# A minibinder for a MoaD/ThiS family protein from Thermoprotei

Target sequence: MSPRPVVVEVRGRRGDYHVATLLKWLEELREFLEEELGRRLEVRFVEEDVEYPLLLVDGKLIFEGLPGEEGYLIELIRSSAEG

Starting binder: DPARARARFYAGLYLRFSAHNGRKFKRFVEENSDDPAAIREAGRDSKDLVGRALNYAIRQIKEVLPDPDEAERYRRFLEKNHRAFVAYVDALAN

Modelled complex:
Amino acid sequence: MSPRPVVVEVRGRRGDYHVATLLKWLEELREFLEEELGRRLEVRFVEEDVEYPLLLVDGKLIFEGLPGEEGYLIELIRSSAEG
Amino acid sequence: DPARARARFYAGLYLRFSAHNGRKFKRFVEENSDDPAAIREAGRDSKDLVGRALNYAIRQIKEVLPDPDEAERYRRFLEKNHRAFVAYVDALAN
Repeated sequence: MSPRPVVVEVRGRRGDYHVATLLKWLEELREFLEEELGRRLEVRFVEEDVEYPLLLVDGKLIFEGLPGEEGYLIELIRSSAEG
Repeated sequence: DPARARARFYAGLYLRFSAHNGRKFKRFVEENSDDPAAIREAGRDSKDLVGRALNYAIRQIKEVLPDPDEAERYRRFLEKNHRAFVAYVDALAN
């Protein structure tokens, strides 16, 4: 088991539909992502006044907006956390 | 070959995701055996989710492979696997 979690942070407006969808997807995908990465996943929300959500992995911005589908979100996180 | 390595990555990702969701649904059925409506809803949701992942993988493979016949072979293989996943979910839900 990895000693440090992968921190996935969503920044955006509280109540925004895209933020809610992204957080929902991250929770639904948590176990799979943890299996893929071999590390625990910690999901954080930070309220920020931006038009579209910001997705960060371990403090690095990796995407702006809502990825078009869950497969793309998985790919983004896996690629970012591995390198 | 980098293109083929990427195609294998997307195909592998789908296959592992499909297997993971099959196990997850089986656990849900075992934990909720007294709620058939919840089981059927979770089954539909699982098939929809994994179906979207299939479509994503197929699209990415078609984009990375220059040979369309090779991409088509991947699509057929992944769709066969997906039909098995769907049948598994349906059997557990009914």

Every structure and binding outcome here came from computation, and nothing was measured in the lab.

## The central patch and its acidic rim

Let's begin with F17H+R52S, which on a quick pass seemed to hurt predicted binding badly. In the starting design, the binder's Phe17, on helix 1, packed against the target's Leu29, Phe32 and Ile74, while Arg52, on helix 2, formed a salt bridge with the target's Glu70. Histidine is a more polar partner for that greasy patch, and serine has neither arginine's charge nor its reach. The variant had no reliable pose, and either swap could have been responsible. The start remained the running best.

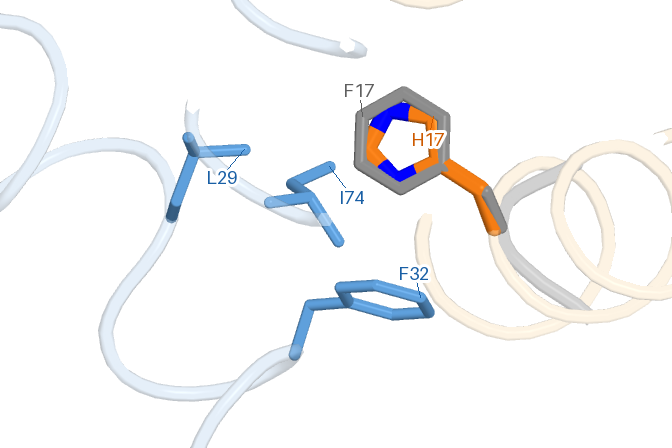
F17H beside the target's Leu29, Phe32 and Ile74, with the old side chain gray, the new one orange and target residues blue. These views use one predicted model apiece and draw its polar contacts as dashes; the text goes by what most predictions agree on, which may be fewer bonds.

Binding was next modelled for Y10R+L49K+R52K, which weakened it greatly. The binder's Tyr10 had packed against and hydrogen-bonded to the target's Glu75, while Leu49 and Arg52 had both met Glu70. You might expect positive side chains to suit those glutamates, yet the complex could not be placed with confidence. Charge matching alone was evidently not enough, and we kept the start.

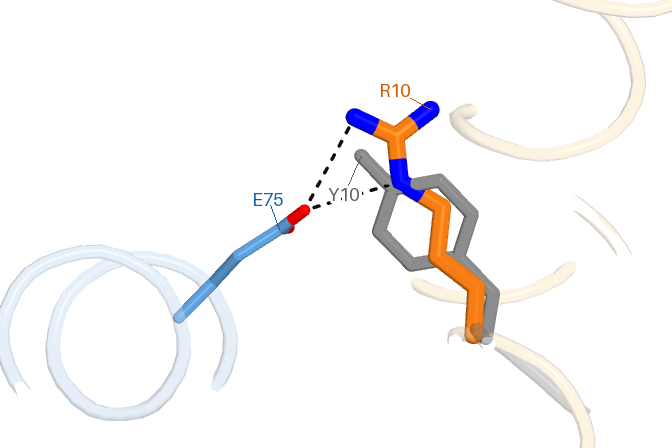
Y10R next to the target's Glu75.

With F17M+H20D+K24Y, binding was expected to fall far below the running best. Besides Phe17, this changed the binder's His20, which had rested on the target's Glu31 and Phe32 and hydrogen-bonded to Glu35, and Lys24, which had hydrogen-bonded to the target's Glu28 backbone. Aspartate would bring a negative charge among glutamates, a plausible problem, but no convincing pose emerged to confirm it.

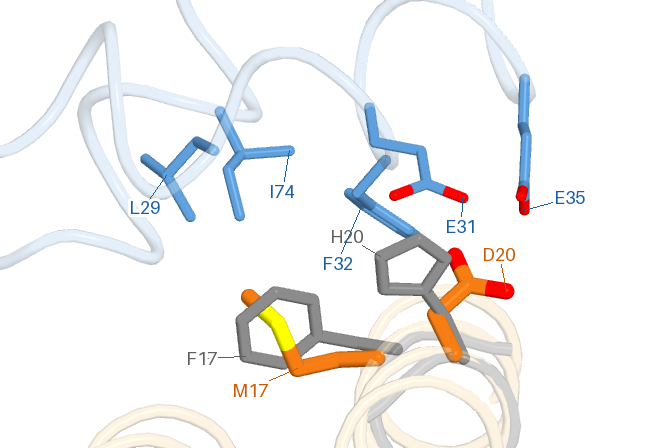
F17M and H20D laid onto the earlier design's pose, near the target's Leu29, Glu31, Phe32, Glu35 and Ile74.

Against the target, L13F+R16K+H20K was predicted to perform far worse than the running best. The binder's Leu13 had fitted against the target's Phe32 and Ile74, and Arg16 had paired with Glu36, though close to the like-charged Arg78. Phenylalanine may have crowded the patch, and lysines may have been poor substitutes for Arg16 and the His20 ring. With the pose uncertain, these remained guesses.

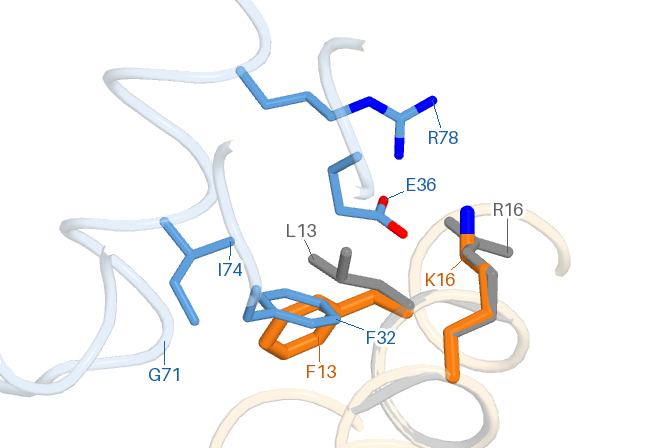
L13F and R16K laid onto the earlier design's pose, with the target's Phe32, Glu36, Gly71, Ile74 and Arg78.

A quick look at R16F+R27Y suggested a steep loss in predicted binding. The binder's Arg16 and Arg27, both on helix 1, had formed salt bridges with the target's Glu36 and Glu31, respectively. Neutral aromatic rings cannot supply those charge pairs. No dependable pose was found, so any relief from removing the charge near the target's Arg78 apparently did not compensate.

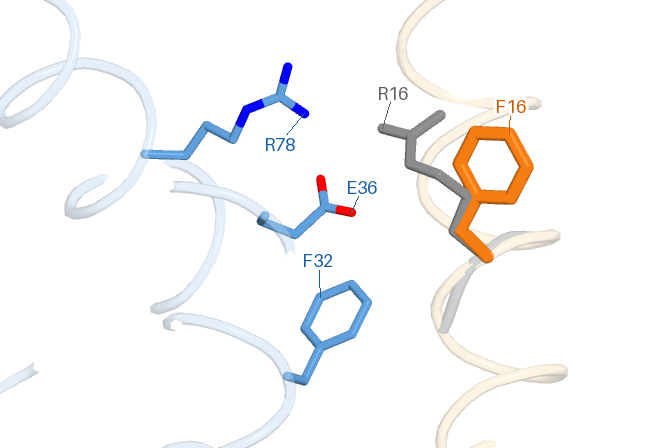
R16F laid onto the earlier design's pose, near the target's Phe32, Glu36 and Arg78.

We then come to H20F+R27E+Y56S, which sharply reduced computed binding. The binder's Tyr56, on helix 2, had lain across the target's Glu69, Gly71 and Tyr72 and hydrogen-bonded to Glu75. Serine is too small to cover that surface. Meanwhile, phenylalanine could not reproduce His20's hydrogen bond, and glutamate at 27 would repel the target's Glu31. Any of these could have left the pose unresolved, and the start still stood.

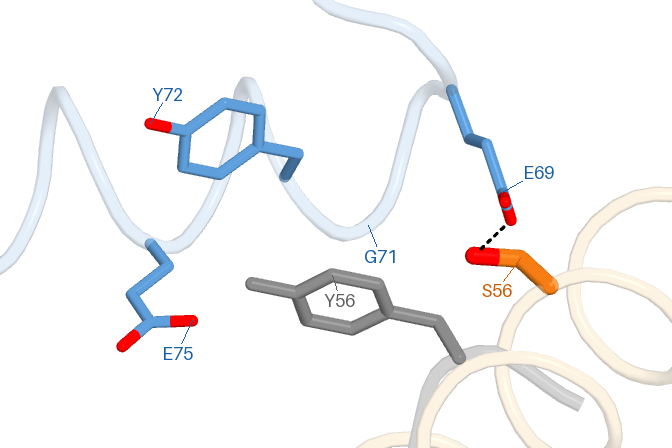
Y56S with the target's Glu69, Gly71, Tyr72 and Glu75.

## Around the target's Leu29, Phe32 and Glu70

Once N21F+S46K+V64A was considered, binding was expected to increase relative to the running best. None of the original residues had touched the target consistently. The binder's new Phe21, on helix 1, packed against the target's Glu28 and Leu29, while Lys46 and Ala64 on helix 2 made no steady contact. Elsewhere, the binder's Tyr56 gained packing with Glu75, Leu13 lost its contact with Ile74, Lys24 lost its backbone hydrogen bond, and Arg16 no longer sat close to Arg78.

Extending the hydrophobic contact with a ring is an appealing explanation, but Phe21 was never tested alone. All three swaps were carried forward as the new running best.

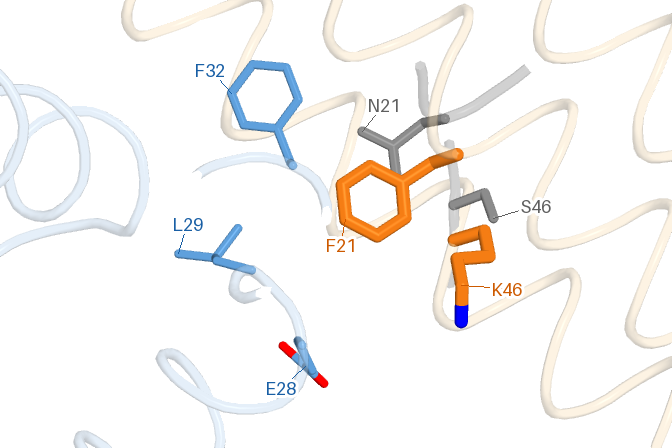
N21F and S46K, shown with the target's Glu28, Leu29 and Phe32.

Y10K+L13P+H20N fared far worse than this running best in the prediction. The binder's Tyr10 had engaged the target's Glu75, Leu13 had packed on Phe32, and His20 had touched Glu31, Phe32 and Glu35. Proline lacks the backbone hydrogen a helix needs, so it may have distorted helix 1. The other swaps also removed rings from the interface, and no trustworthy pose remained to separate these effects.

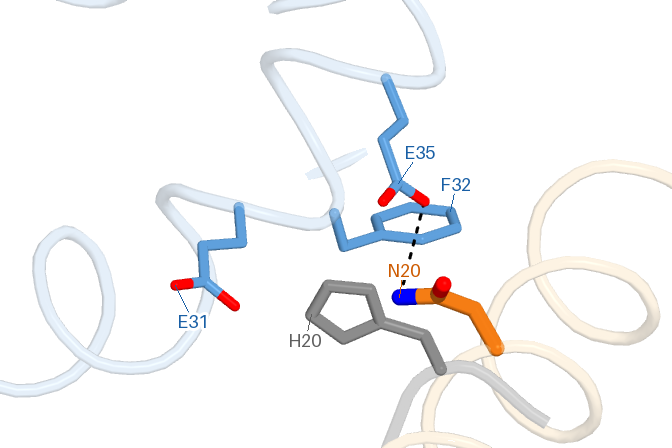
H20N beside the target's Glu31, Phe32 and Glu35.

At a glance, L13T+R52M seemed very damaging to predicted binding. Threonine offered less nonpolar surface to the target's Phe32 than the binder's Leu13 had, and it is a poorer helix former. Arg52 had both packed against and formed a salt bridge with the target's Glu70, whereas methionine could offer only packing. Again the binder had no clear placement, and the running best stayed.

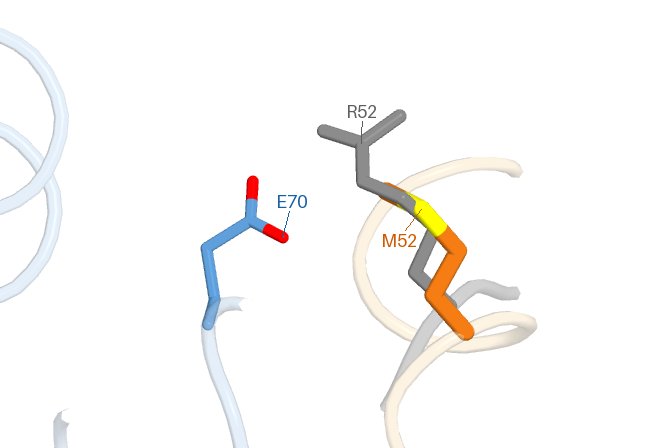
R52M next to the target's Glu70.

Binding was evaluated for F17Y+R52K, which lowered it greatly in the model. This time we had a pose to inspect. The binder's Tyr17 still packed against the target's Leu29, Phe32 and Ile74, but Lys52 only grazed Glu69 and Glu70, and the salt bridge was gone. Keeping the charge had not kept the interaction, perhaps because lysine is shorter than arginine. The tyrosine's hydroxyl may also have been costly in a nonpolar setting.

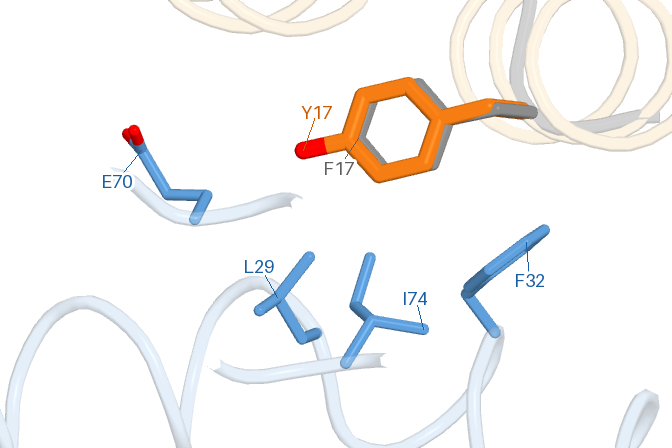
F17Y, from F17Y+R52K, among the target's Leu29, Phe32, Glu70 and Ile74.

For F17Y+L49A, too, binding was expected to drop far below the running best. The binder's Tyr17 kept the same partners, Ala49 scarcely reached the Glu70 that leucine had packed against, and Lys24 regained its hydrogen bond to the target's Glu28 backbone. Tyr17 was common to both of these large losses, which pointed to its hydroxyl as a liability. Each design also weakened a Glu70 contact, however, so the case was not closed.

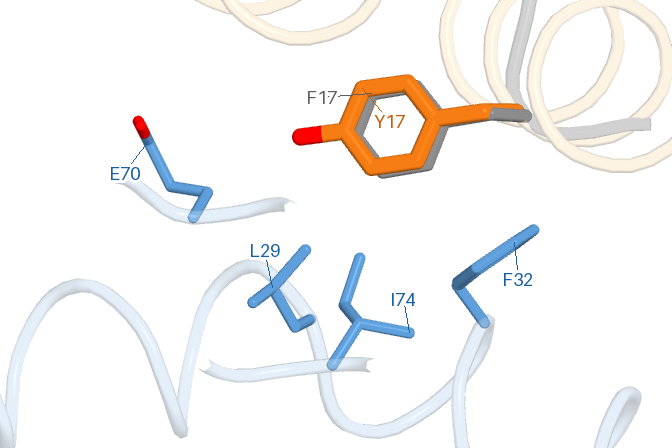
F17Y, from F17Y+L49A, with the target's Leu29, Phe32, Glu70 and Ile74.

## The outer positions and the edges of the interface

Against the target, R4E+S33P+G43A was predicted to perform on par with the running best. These binder positions lay in helix 1, a loop and helix 2, respectively, and none made steady contact with the target before or after. That probably explains why even a charge reversal and a proline made little difference. The swaps were not kept.

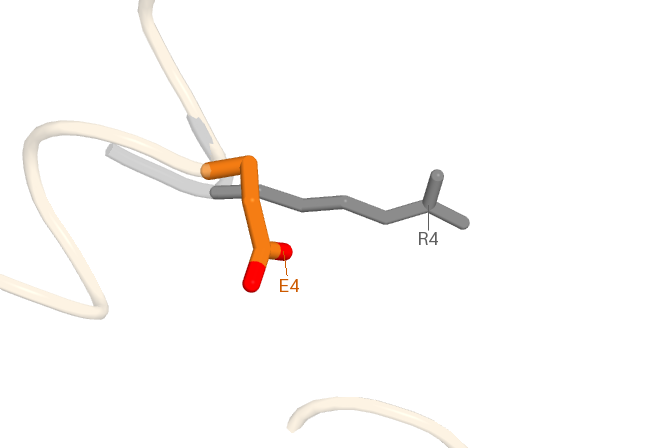
R4E, with no target residue close enough to be drawn.

A quick pass on K24R+A53L suggested that it helped predicted binding. The binder's Lys24 had only brushed the target's Glu28 and Glu31, whereas Arg24 hydrogen-bonded to the Glu28 backbone. On helix 2, Ala53 had made no steady contact, and Leu53 lightly touched the target's Gly71 and Ile74. Arginine's reach and leucine's extra nonpolar bulk could each have contributed. Both were carried forward into the new running best.

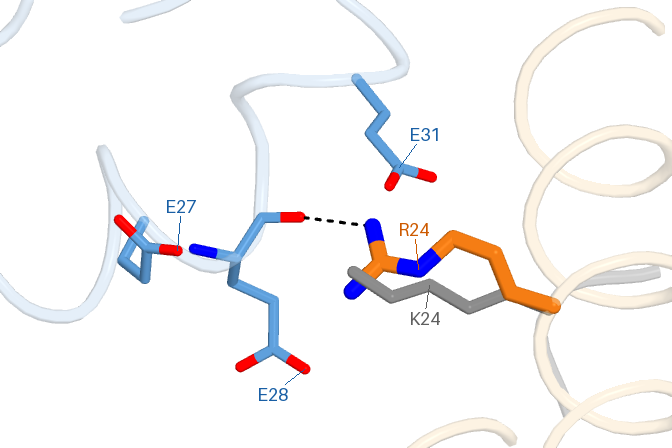
K24R near the target's Glu27, Glu28 and Glu31.

Binding was then computed for F9N+L53M, which neither helped nor hurt. The binder's Phe9 had packed against the target's Arg78, and asparagine gave up that contact. Met53 packed against the target's Gly71, where leucine had made only a glancing touch. Either both changes were minor or a loss and a gain cancelled. The running best kept Phe9 and Leu53.

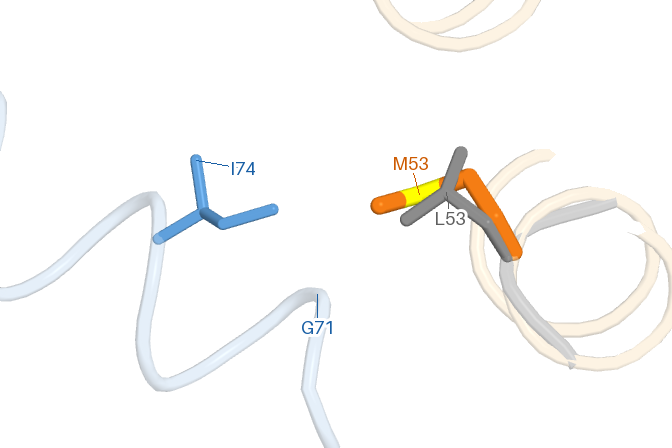
L53M beside the target's Gly71 and Ile74.

With F17L+L49R+Y56N, binding was expected to decrease steeply relative to the running best. The binder lost Phe17's ring from the hydrophobic patch and Tyr56's ring from the surface around the target's Gly71 and Tyr72. Arginine also replaced the Leu49 that had packed on the target's Glu70. No credible pose resulted. Leucine and asparagine may have been too small to replace the rings, though we cannot single out one swap.

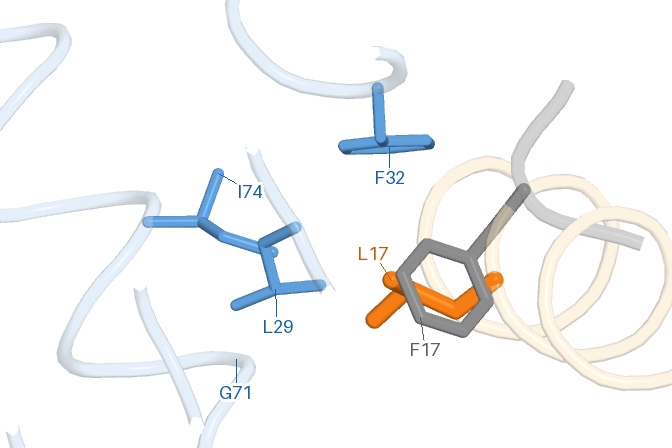
F17L with the target's Leu29, Phe32, Gly71 and Ile74.

Y10S+L49K was predicted to perform about as well as the running best. Serine lost the packing and hydrogen bond that the binder's Tyr10 had made with the target's Glu75, but the binder's Arg6 picked up a salt bridge to that glutamate. Lys49 traded leucine's packing on Glu70 for a salt bridge with the target's Glu28. The new pairs may have offset the losses, so Lys49 alone was an unlikely explanation for the earlier fall with Y10R+L49K+R52K. Neither swap was kept.

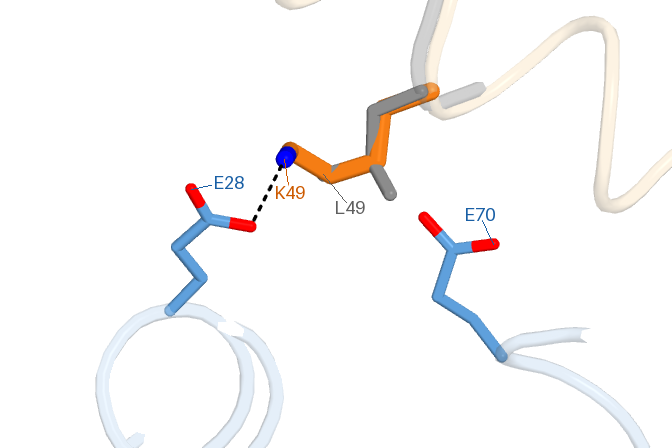
L49K with the target's Glu28 and Glu70.

## The whole interface

The overall best design carried N21F+K24R+S46K+A53L+V64A, and it was predicted to bind far better than the start, with a confidently modelled interface.

Final binder: DPARARARFYAGLYLRFSAHFGRRFKRFVEENSDDPAAIREAGRDKKDLVGRLLNYAIRQIKEALPDPDEAERYRRFLEKNHRAFVAYVDALAN

Arg24's backbone hydrogen bond persisted in this model. Phe21 and Leu53 were not among its steady contacts, so contacts alone did not fully explain the gain.

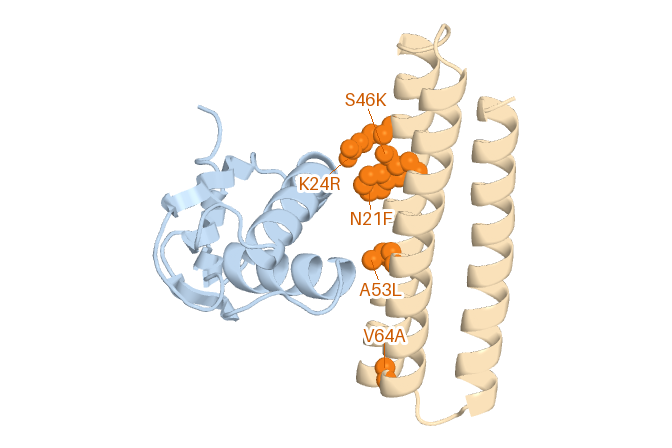
The final complex, with the target pale blue, the binder pale orange and side chains that differ from the start as orange spheres.

So what did this target want? The predictions favored a nonpolar center, with the binder's Phe17 against the target's Leu29, Phe32 and Ile74, and Leu13 against Phe32. They also favored binder rings that both packed and hydrogen-bonded: His20 reaching the target's Glu35, and Tyr56 reaching Glu75.

Around that center, they favored arginines facing the acidic rim. The binder's Arg16, Arg23, Arg27, Arg52 and Arg59 paired with the target's Glu36, Glu35, Glu31, Glu70 and Glu69, respectively, although Arg23 and Arg59 were never varied. Phenylalanine at binder position 21, arginine at 24 and leucine or methionine at 53 were compatible with the best predictions. Positions 9, 10 and 49 could change when other contacts formed.

The predictions argued against polar or smaller residues at binder position 17, shrinking Tyr56, proline within helix 1, acidic side chains facing the target's glutamates, and assuming that lysine can stand in for arginine. Every swap came in combination with others, so each of these preferences remains an inference.